Mutating a minibinder against a Parcubacteria peptide deformylase

Target sequence: MEIKFYPDPILRVKTKPIKNINPEIKKIISKMSEIMQQKDGAGLAGPQVGITQQIFLADDGSGLKIFINPKIIWRSDKQTVIEEGCLSFPGIFLEIKRPKEIKIKFTNEKGEEKEIQADGLLARIIQHEYDHLQGVLFIDRVGLFEKLKIRKKLESLEKVFKPSV

Starting binder sequence: QRARRLGYDPSAFLRLFKGEGAEEFARRYRAFRRAIRRVRRRFRRRGLPRDELWRVVMRMRRDFYDEQFDLLENQ

This is the structural model for those sequences.
């Protein structure tokens, strides 16, 4: 299990629900947690490690949270702009406008159904990782001027990470 | 145990550099990591807000990597 980097097409897949939290899924969670820790990430979504199922991990510094089959069910009207990075886009950082608060339903690693309301940093991480499950990347969340500013950076990543054949 | 951060391990970015540039990047990255650790320690001691620490660290990361991309273009 290893990080998938832009422009890998797996980052654009739409994920499928996890039907059973079996030993295989628990092993995936363990491996994802290890990668997130080693890479100093605040979040990691399944597609970023080749898993096309609806799972992401988040940790805002208060402890690891596991989100299986998540659904954002409410978003505040109030927005905030926070700078985001992504493990699949090394060295690229963008100011992203998103809802300040959300409510999210999900299944945890124990198979328990949960609903939480999040704000601040946790809300930001969740929304970034939730996008990954929909094939949405944070470069999609900025306008043309911001895209032009990072064009050469994206080309640099393409030269190194684009499959040769 | 090590607290999780948006540190973004440099190994992937390192691949953009060639030869001595990769070694020079590694040295700059180690100094950058030390600066990040000092900031985190200061915030922890003062009990400063986690979201403020996040903003400071993310700005430091952006500035660091913007410099690295500039160095790549001049390589």
């Amino acid at each position: 299990m290893e990080i998938k980097f832009y422009p890998d097409p797996i980052l654009r897949v739409k994920t499928k629900p996890i039907k059973n939290i079996n030993p295989e899924i628990k092993k995936i969670i363990s491996k994802m947690s290890e990668i997130m820790q080693q890479k100093d990430g605040a979040g990691l979504a399944g597609p970023q490690v080749g898993i096309t199922q609806q799972i992401f991990l988040a940790d805002d510094g208060s402890g690891l949270k596991i989100f299986i089959n998540p659904k954002i069910i409410w978003r505040s009207d109030k927005q905030t702009v926070i700078e985001e990075g992504c493990l699949s886009f090394p060295g690229i950082f963008l100011e992203i406008k998103r809802p300040k608060e959300i409510k999210i339903k999900f299944t945890n690693e124990k198979g328990e159904e949960k609903e939480i309301q999040a704000d601040g940093l946790l809300a930001r991480i969740i929304q970034h990782e939730y996008d990954h499950l929909q094939g949405v990347l944070f470069i999609d969340r900025v306008g043309l001027f911001e895209k032009l500013k990072i064009r050469k950076k994206l080309e640099s990543l393409e030269k190194v990470f684009k499959p040769s054949v | 145990q090590r607290a999780r951060r948006l540190g973004y391990d440099p190994s992937a970015f390192l691949r953009l550099f060639k030869g001595e540039g990769a070694e020079e990047f590694a040295r700059r990255y180690r100094a950058f990591r030390r600066a990040i650790r000092r900031v985190r320690r200061r915030f922890r001691r003062r009990g400063l807000p986690r979201d403020e620490l996040w903003r400071v660290v993310m700005r430091m990361r952006r500035d660091f990597y913007d410099e690295q991309f500039d160095l790549l273009e001049n390589q």

The target was peptide deformylase from the Parcubacteria group, and the binder was a 75-residue helical miniprotein. Every structure and binding outcome here was predicted by computation, and none came from an assay.

The site mixed greasy and charged surfaces. The binder's N-terminal loop lay against the target's Lys39 and Leu87, and its first helix covered the target's Pro90, Leu157 and Val160. Its long third helix ran from the target's Gly61 and Leu121, past Glu83 and Phe93, to Lys153. Each round mutated the incumbent, the best design up to that point.

Round 1 tested Asp9→Asn in the binder's loop, where the aspartate formed a salt bridge with the target's Lys39. Incorporating it was predicted to reduce affinity, and the starting design stayed. Asn9 only grazed the lysine. The two side chains are nearly the same size, so the missing negative charge was the likely cause.

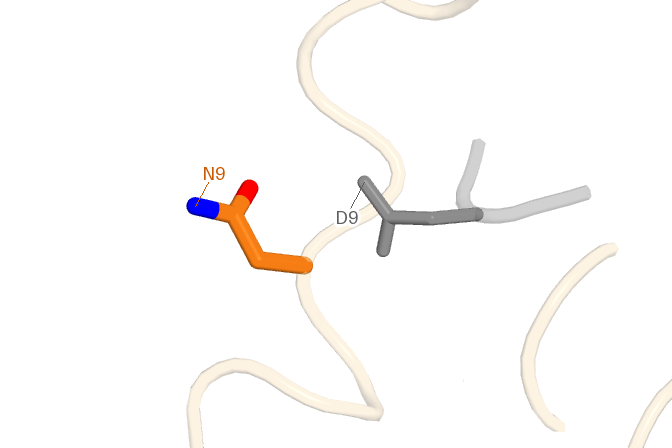
Asp9→Asn, with the old binder overlaid on the new pose and no target residue near enough to draw; close-ups show old side chains in gray, new ones in orange and target residues in blue. Dashes in these pictures mark polar contacts in a single prediction; some don't hold up in repeat predictions, and the text doesn't count them.

Round 2 made Arg33→Gln in the binder's second helix, at a position with no lasting target contact. With glutamine included, the binder was expected to track the incumbent closely, and the mutation was not kept. Gln33 also stayed clear of the target, so there was apparently little to lose.

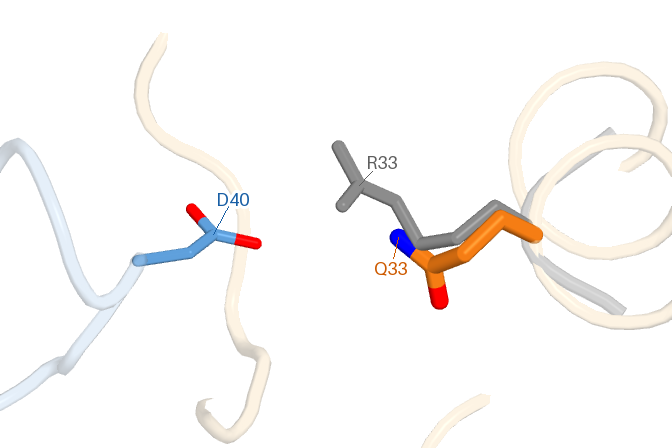
Arg33→Gln, shown with the target's Asp40.

Round 3 tried Arg50→Ser in the third helix, where the arginine rested against the target's Gly61. The predicted takeaway was that binding held steady, leaving the incumbent in place. Ser50 had no stable contact, which suggested that touching Gly61 alone was worth little in this design.

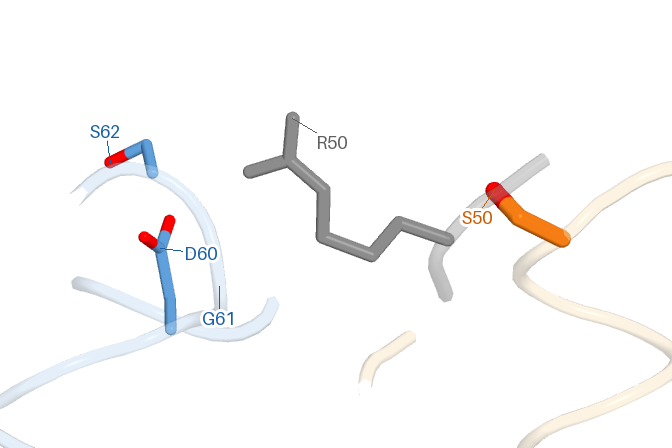
Arg50→Ser beside the target's Asp60, Gly61 and Ser62.

Round 4 combined Tyr8→Asp, Phe13→Tyr and Glu73→Ala. The binder's Tyr8 had leaned on the target's Leu87, Phe13 had covered its Pro90 and Gly91, and Glu73 had brushed its Lys152. The computed effect on binding was detrimental, and the set was dropped. Asp8 merely skimmed the target's Lys39, Tyr13 kept the old contacts and Ala73 made none, while the binder's Leu16 left the target's Leu157. Reduced hydrophobic contact may have mattered, but no single mutation could be blamed.

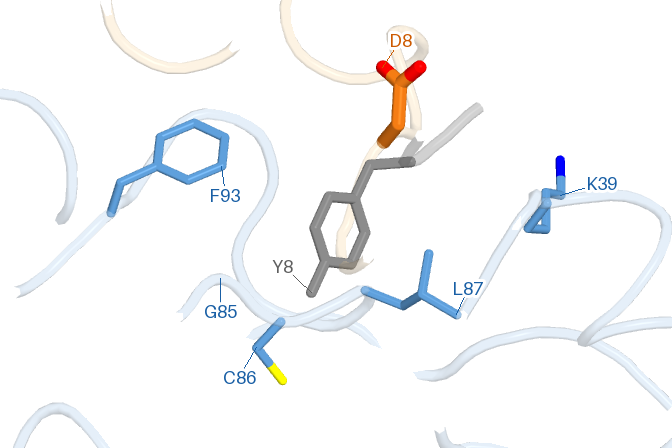
Tyr8→Asp with the target's Lys39, Cys86, Leu87 and Phe93.

Round 5 introduced Gly7→Asn in the loop, which there lightly touched the target's Lys39 and Asp40. In the model this likely left complex formation unaffected, and it was not adopted. Asn7 made the same faint contacts. Elsewhere the binder's Arg62 gained a salt bridge to the target's Glu95, while both it and the binder's Met58 came away from the target's Phe93, changes that may have offset each other.

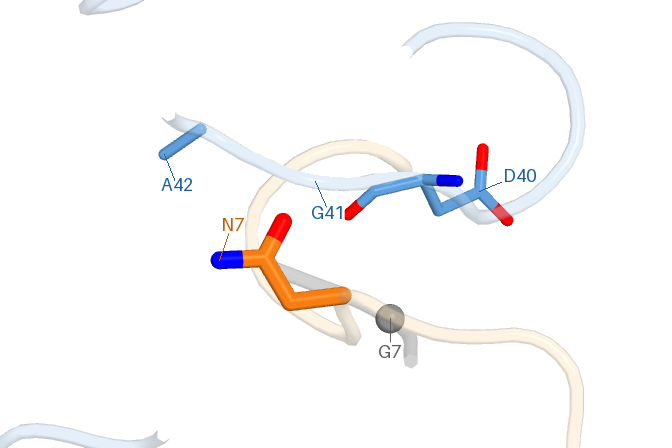
Gly7→Asn near the target's Asp40, Gly41 and Ala42.

Round 6 brought together Arg5→Phe, Leu6→Gly and Phe13→Tyr. The first two loop residues had no regular target partner, and Phe13 lay on the target's Pro90 and Gly91. Incorporating all three was predicted to boost affinity, and this design became the incumbent. The binder's Phe5 brushed the target's Gln38 and Asp40, Gly6 brushed Asp40, and Tyr13 retained Pro90. The binder's Arg15 gained a hydrogen bond to the target's Val160 backbone, and its Leu16 and Phe69 picked up the target's Ser156 and Lys152, respectively, as some other contacts lapsed. A more flexible loop may have let the helices settle differently, though the credit could not be divided.

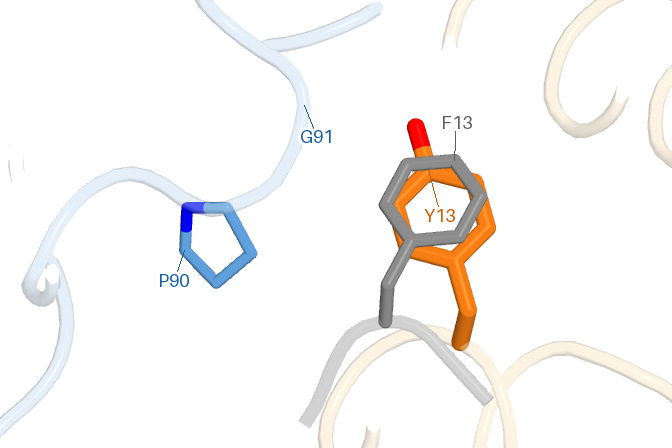
Phe13→Tyr next to the target's Pro90 and Gly91.

Round 7 tested Asp9→His, Arg50→Pro and Phe69→Tyr. Asp9 had bridged to the target's Lys39 and touched its Phe5, Arg50 had lain along its Gly61 and Ser62, and Phe69 had sat against its Lys152 and Lys153. With these included, the binder was expected to underperform the incumbent by a wide margin, and they were discarded. No reliable bound arrangement emerged, so there were no contacts to interpret. Removing the acid and putting proline in a helix were both plausible liabilities.

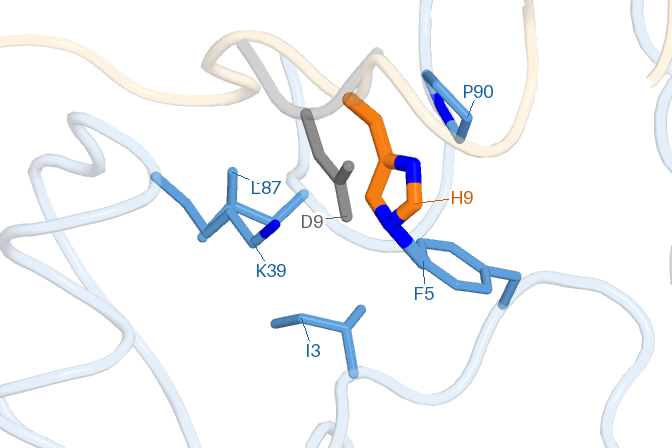
Asp9→His with the target's Phe5, Lys39, Leu87 and Pro90.

Round 8 made Trp54→Tyr in the third helix, where the tryptophan contacted the target's Ala42 and Leu121. The takeaway from the prediction was that binding improved, and Tyr54 was carried forward. It kept Leu121 and added a hydrogen bond to the target's Glu83 backbone, while the binder's Arg50 gained one to the target's Asp60 backbone. Tyrosine probably suited this spot by offering both a ring for the leucine and a hydroxyl for the exposed strand.

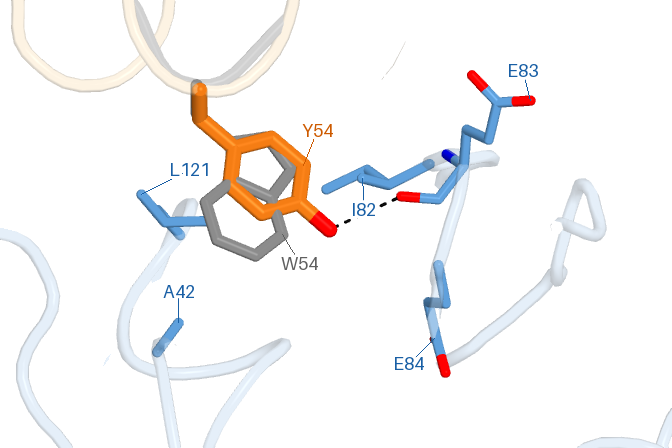
Trp54→Tyr among the target's Ala42, Ile82, Glu83, Glu84 and Leu121.

Round 9 tried Phe69→Tyr alone, at the ring lying against the target's Lys152 and Lys153. Its modelled effect on binding was detrimental, so phenylalanine stayed. Tyr69 still met both lysines, but the binder lost the salt bridge from its Glu73 to the target's Lys152, the bond from its Arg50 to the target's Asp60, and the contact of its Leu16 with the target's Ser156. The extra hydroxyl may have nudged the binder out of its seat.

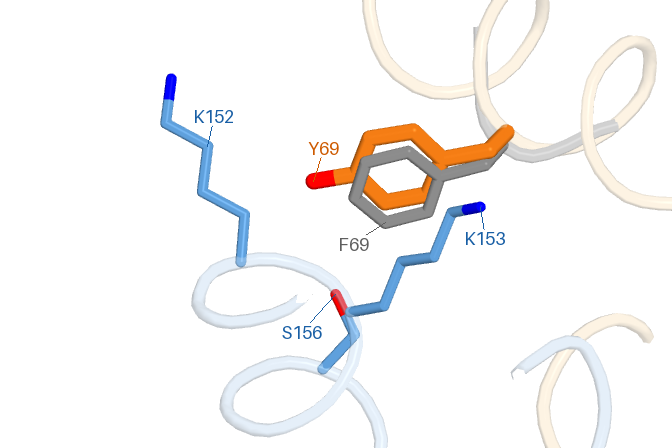
Phe69→Tyr with the target's Lys152, Lys153 and Ser156.

Round 10 tested Tyr8→Asp by itself, removing a ring that rested on the target's Cys86 and Leu87. By prediction it likely left complex formation unaffected, and Tyr8 was retained. Asp8 formed a main-chain hydrogen bond with the target's Lys39, and the binder's Arg4 and Arg33 gained salt bridges to the target's Asp59 and Asp40, respectively. These polar gains may have balanced the missing ring and the loss of a bond from the binder's Arg61 to the target's Asp40 backbone.

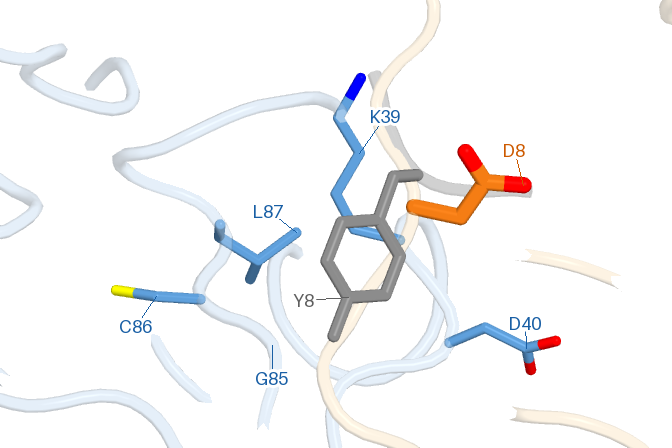
Tyr8→Asp beside the target's Lys39, Asp40, Cys86 and Leu87.

Round 11 combined Gly7→Pro, Asp51→Glu and Phe69→Ala. Neither Gly7 nor Asp51 had a steady partner, whereas Phe69 contacted the target's Lys152 and Lys153. Incorporating the set was predicted to reduce affinity sharply, and the incumbent stood. The binder shifted position, with Pro7 grazing the target's Gln38 and Lys39, Glu51 grazing its Leu121, and Ala69 touching nothing consistently. The binder's Tyr8 and Leu16 also lost the target's Leu87 and Ser156. A stiffer loop and the missing ring could both have contributed.

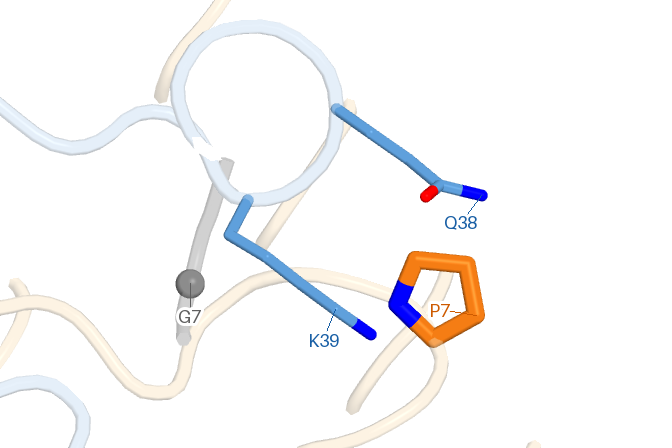
Gly7→Pro near the target's Gln38 and Lys39, with the old binder overlaid on the new pose.

Round 12 isolated Gly7→Pro, at a glycine with no persistent target contact. As long as proline was included, the binder was expected to underperform the incumbent, so Gly7 remained. Pro7 just reached the target's Gln38, and the binder's Leu16 again lost the target's Ser156. Since asparagine had been tolerated here in the starting design, the trouble was probably proline's restricted backbone more than the presence of a side chain.

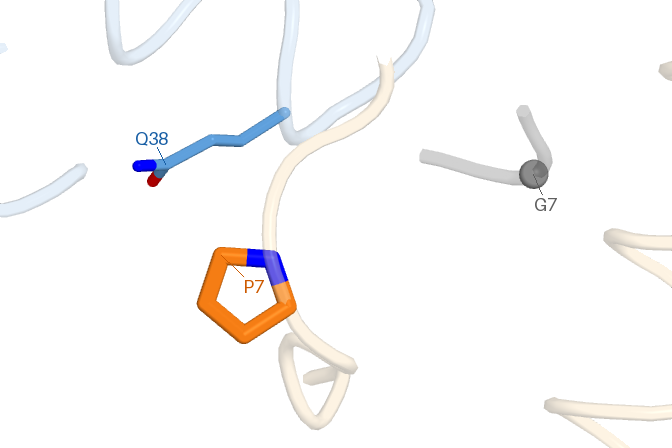
Gly7→Pro with the target's Gln38, the old binder superimposed on the new pose.

Round 13 introduced Asp9→Tyr, Ala12→Trp and Arg61→Phe. Asp9 had paired with the target's Lys39, Ala12 had fitted against its Pro90 and Phe161, and Arg61 had held its Asp40 by salt bridge and backbone hydrogen bond while touching its Phe93. The computed takeaway was that binding deteriorated badly, and none was kept. In a displaced pose, Tyr9 met the target's Leu87 and Pro90, Trp12 spread onto its Leu157 and Val160, and Phe61 lay against its Asp40 and Phe93. The added aromatic surface apparently could not replace the charge pairs, and tryptophan may have been too bulky.

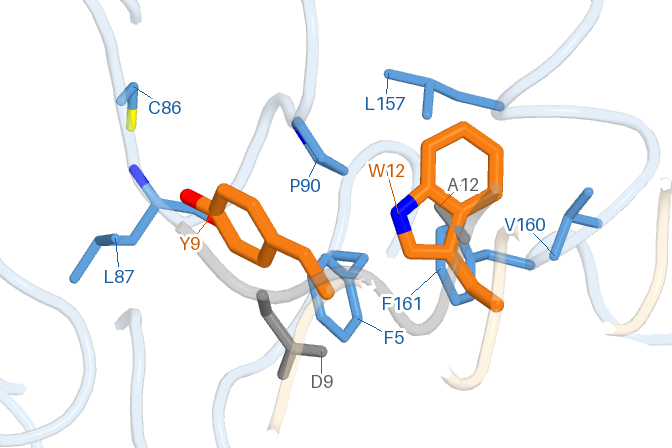
Ala12→Trp and Asp9→Tyr with the target's Leu87, Pro90, Leu157, Val160 and Phe161.

Round 14 tested Tyr8→Asp, Arg15→Leu and Phe69→Ala. Tyr8 had touched the target's Cys86 and Leu87, Arg15 its Val160, and Phe69 its Lys152 and Lys153. The predicted effect on binding was detrimental, and the set was rejected. The pose moved, with Asp8 bonding to the target's Lys39 backbone, Leu15 keeping Val160, and Ala69 scarcely reaching Lys153. Tyr8→Asp alone had been neutral and Leu15 preserved its contact, making Ala69 the leading suspect, though an unproven one.

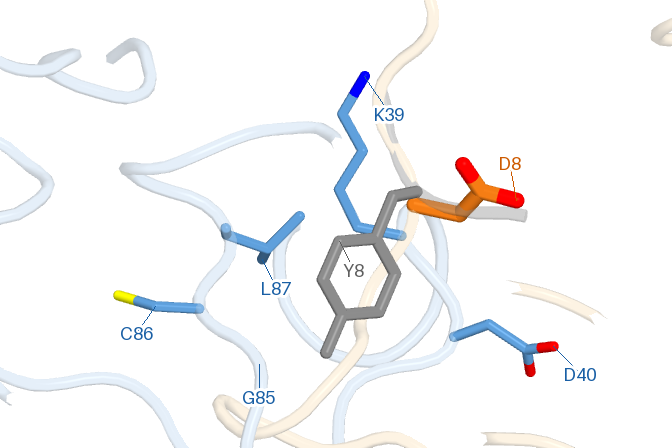
Tyr8→Asp alongside the target's Lys39, Asp40, Cys86 and Leu87.

Round 15 made Asn74→Arg near the end of the third helix, where asparagine had no sustained target contact. According to the model it likely favored complex formation, and the design became the incumbent. Arg74 made no sustained contact either, so the interface did not explain the result. Arginine's greater helix propensity was one possible reason.

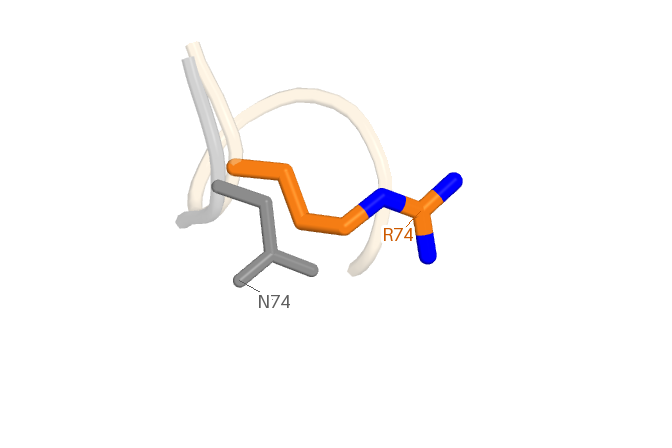
Asn74→Arg, with no target residue close enough to be drawn.

Round 16 combined Leu16→Met, Arg50→Leu and Phe69→Leu. Leu16 had contacted the target's Ser156 and Val160, Arg50 had bonded to its Asp60 backbone while lying along Gly61 and Ser62, and Phe69 had covered its Lys152 and Lys153. Incorporating these was predicted to reduce affinity greatly, and the incumbent was unchanged. Met16 kept both partners, but Leu50 could not make the hydrogen bond and Leu69 held only Lys153. The binder's Tyr54 also lost the target's Ile82. Several losses probably added up.

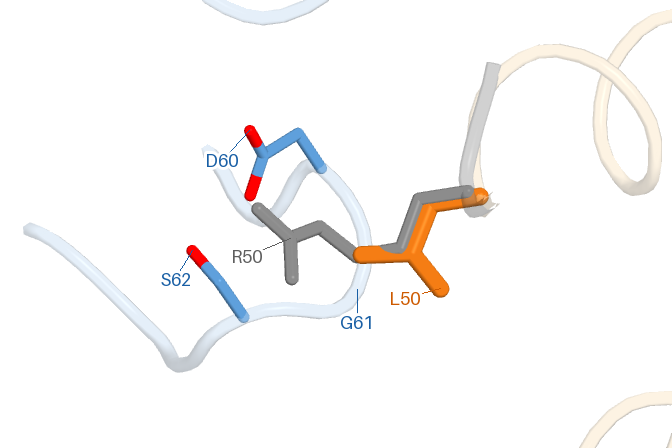
Arg50→Leu against the target's Asp60, Gly61 and Ser62.

Round 17 tried Arg50→Thr alone, replacing the same link to the target's Asp60, Gly61 and Ser62. With threonine included, the binder was expected to underperform the incumbent, so arginine stayed. Thr50 only skimmed Asp60 and Gly61, and the binder's Arg40 and Arg61 lost their salt bridges to the target's Asp40, despite some gains around the loop and first helix. Serine had been neutral in round 3, before the Asp60 bond existed, so the arginine probably mattered only once it could make that bond.

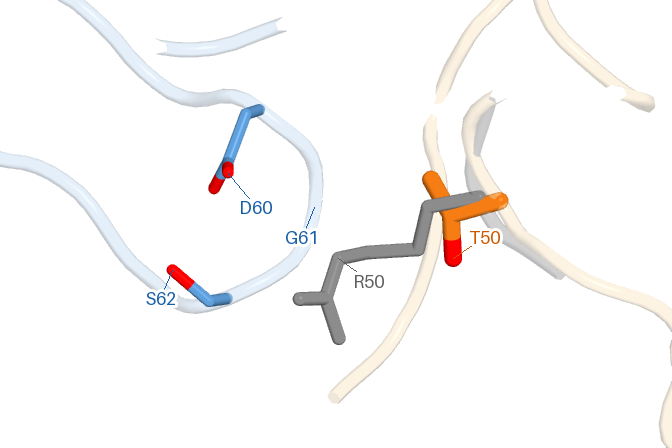
Arg50→Thr beside the target's Asp60, Gly61 and Ser62.

Round 18 applied Tyr8→Asp, Arg15→Leu and Phe69→Ala to the incumbent carrying Arg74. Here Tyr8 bonded to the target's Lys39 backbone and touched its Leu87 and Phe93, Arg15 met its Val160, and Phe69 met its two lysines. The modelled takeaway was that binding deteriorated severely, and the set was dropped. Asp8 kept only the backbone bond, Leu15 kept Val160, and Ala69 hardly reached Lys153. The penalty may have exceeded that of round 14 because Tyr8 already made the backbone bond, leaving aspartate nothing to offer in exchange for the ring.

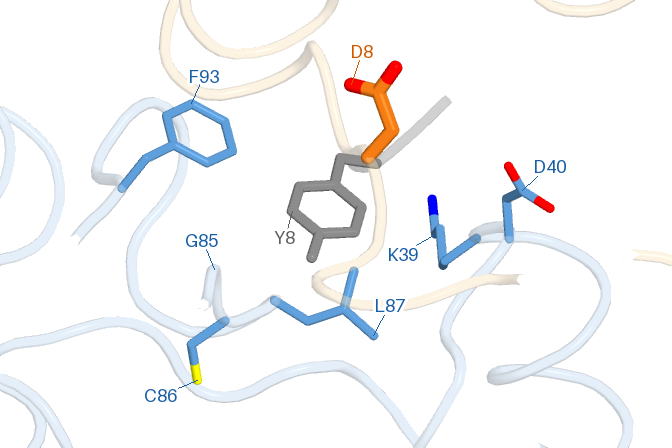
Tyr8→Asp with the target's Lys39, Cys86, Leu87 and Phe93.

The best design overall came from round 15 and carried Arg5→Phe, Leu6→Gly, Phe13→Tyr, Trp54→Tyr and Asn74→Arg. It was predicted to bind far better than the start, with a confidently modelled interface.

Final binder sequence: QRARFGGYDPSAYLRLFKGEGAEEFARRYRAFRRAIRRVRRRFRRRGLPRDELYRVVMRMRRDFYDEQFDLLERQ

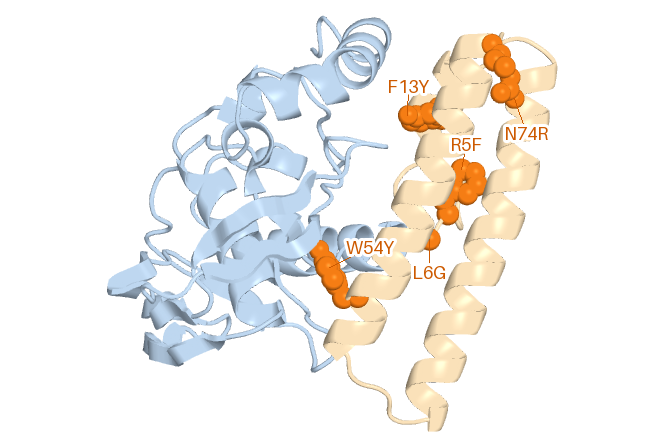
The final complex, with the target in pale blue, the binder in pale orange and side chains that differ from the start as orange spheres.

For this target, the predictions favored an acid at binder position 9 facing the target's Lys39, tyrosine at 54 between its Leu121 and Glu83 backbone, and arginine at 50 where it could reach its Asp60 backbone. They favored phenylalanine at 69 against the target's Lys152 and Lys153. Every design that changed it fared worse, although only tyrosine was tested alone. Arginine at 74 was favored without any direct contact.

The rest of the modelled interface was less well tested. The binder's Ala12, Arg15 and Leu16 covered the target's Pro90, Val160 and Phe161 patch, while its Tyr8, Met58 and Tyr65 gathered around the target's Phe93. The binder's Arg40 and Arg61 paired with the target's Asp40, Arg62 with Glu83, Asp66 with Lys153, and Glu73 with Lys152. The predictions argued against proline at binder position 7, against neutralizing position 9, and against trading charge pairs for bulky aromatics, even where the rings touched more of the target.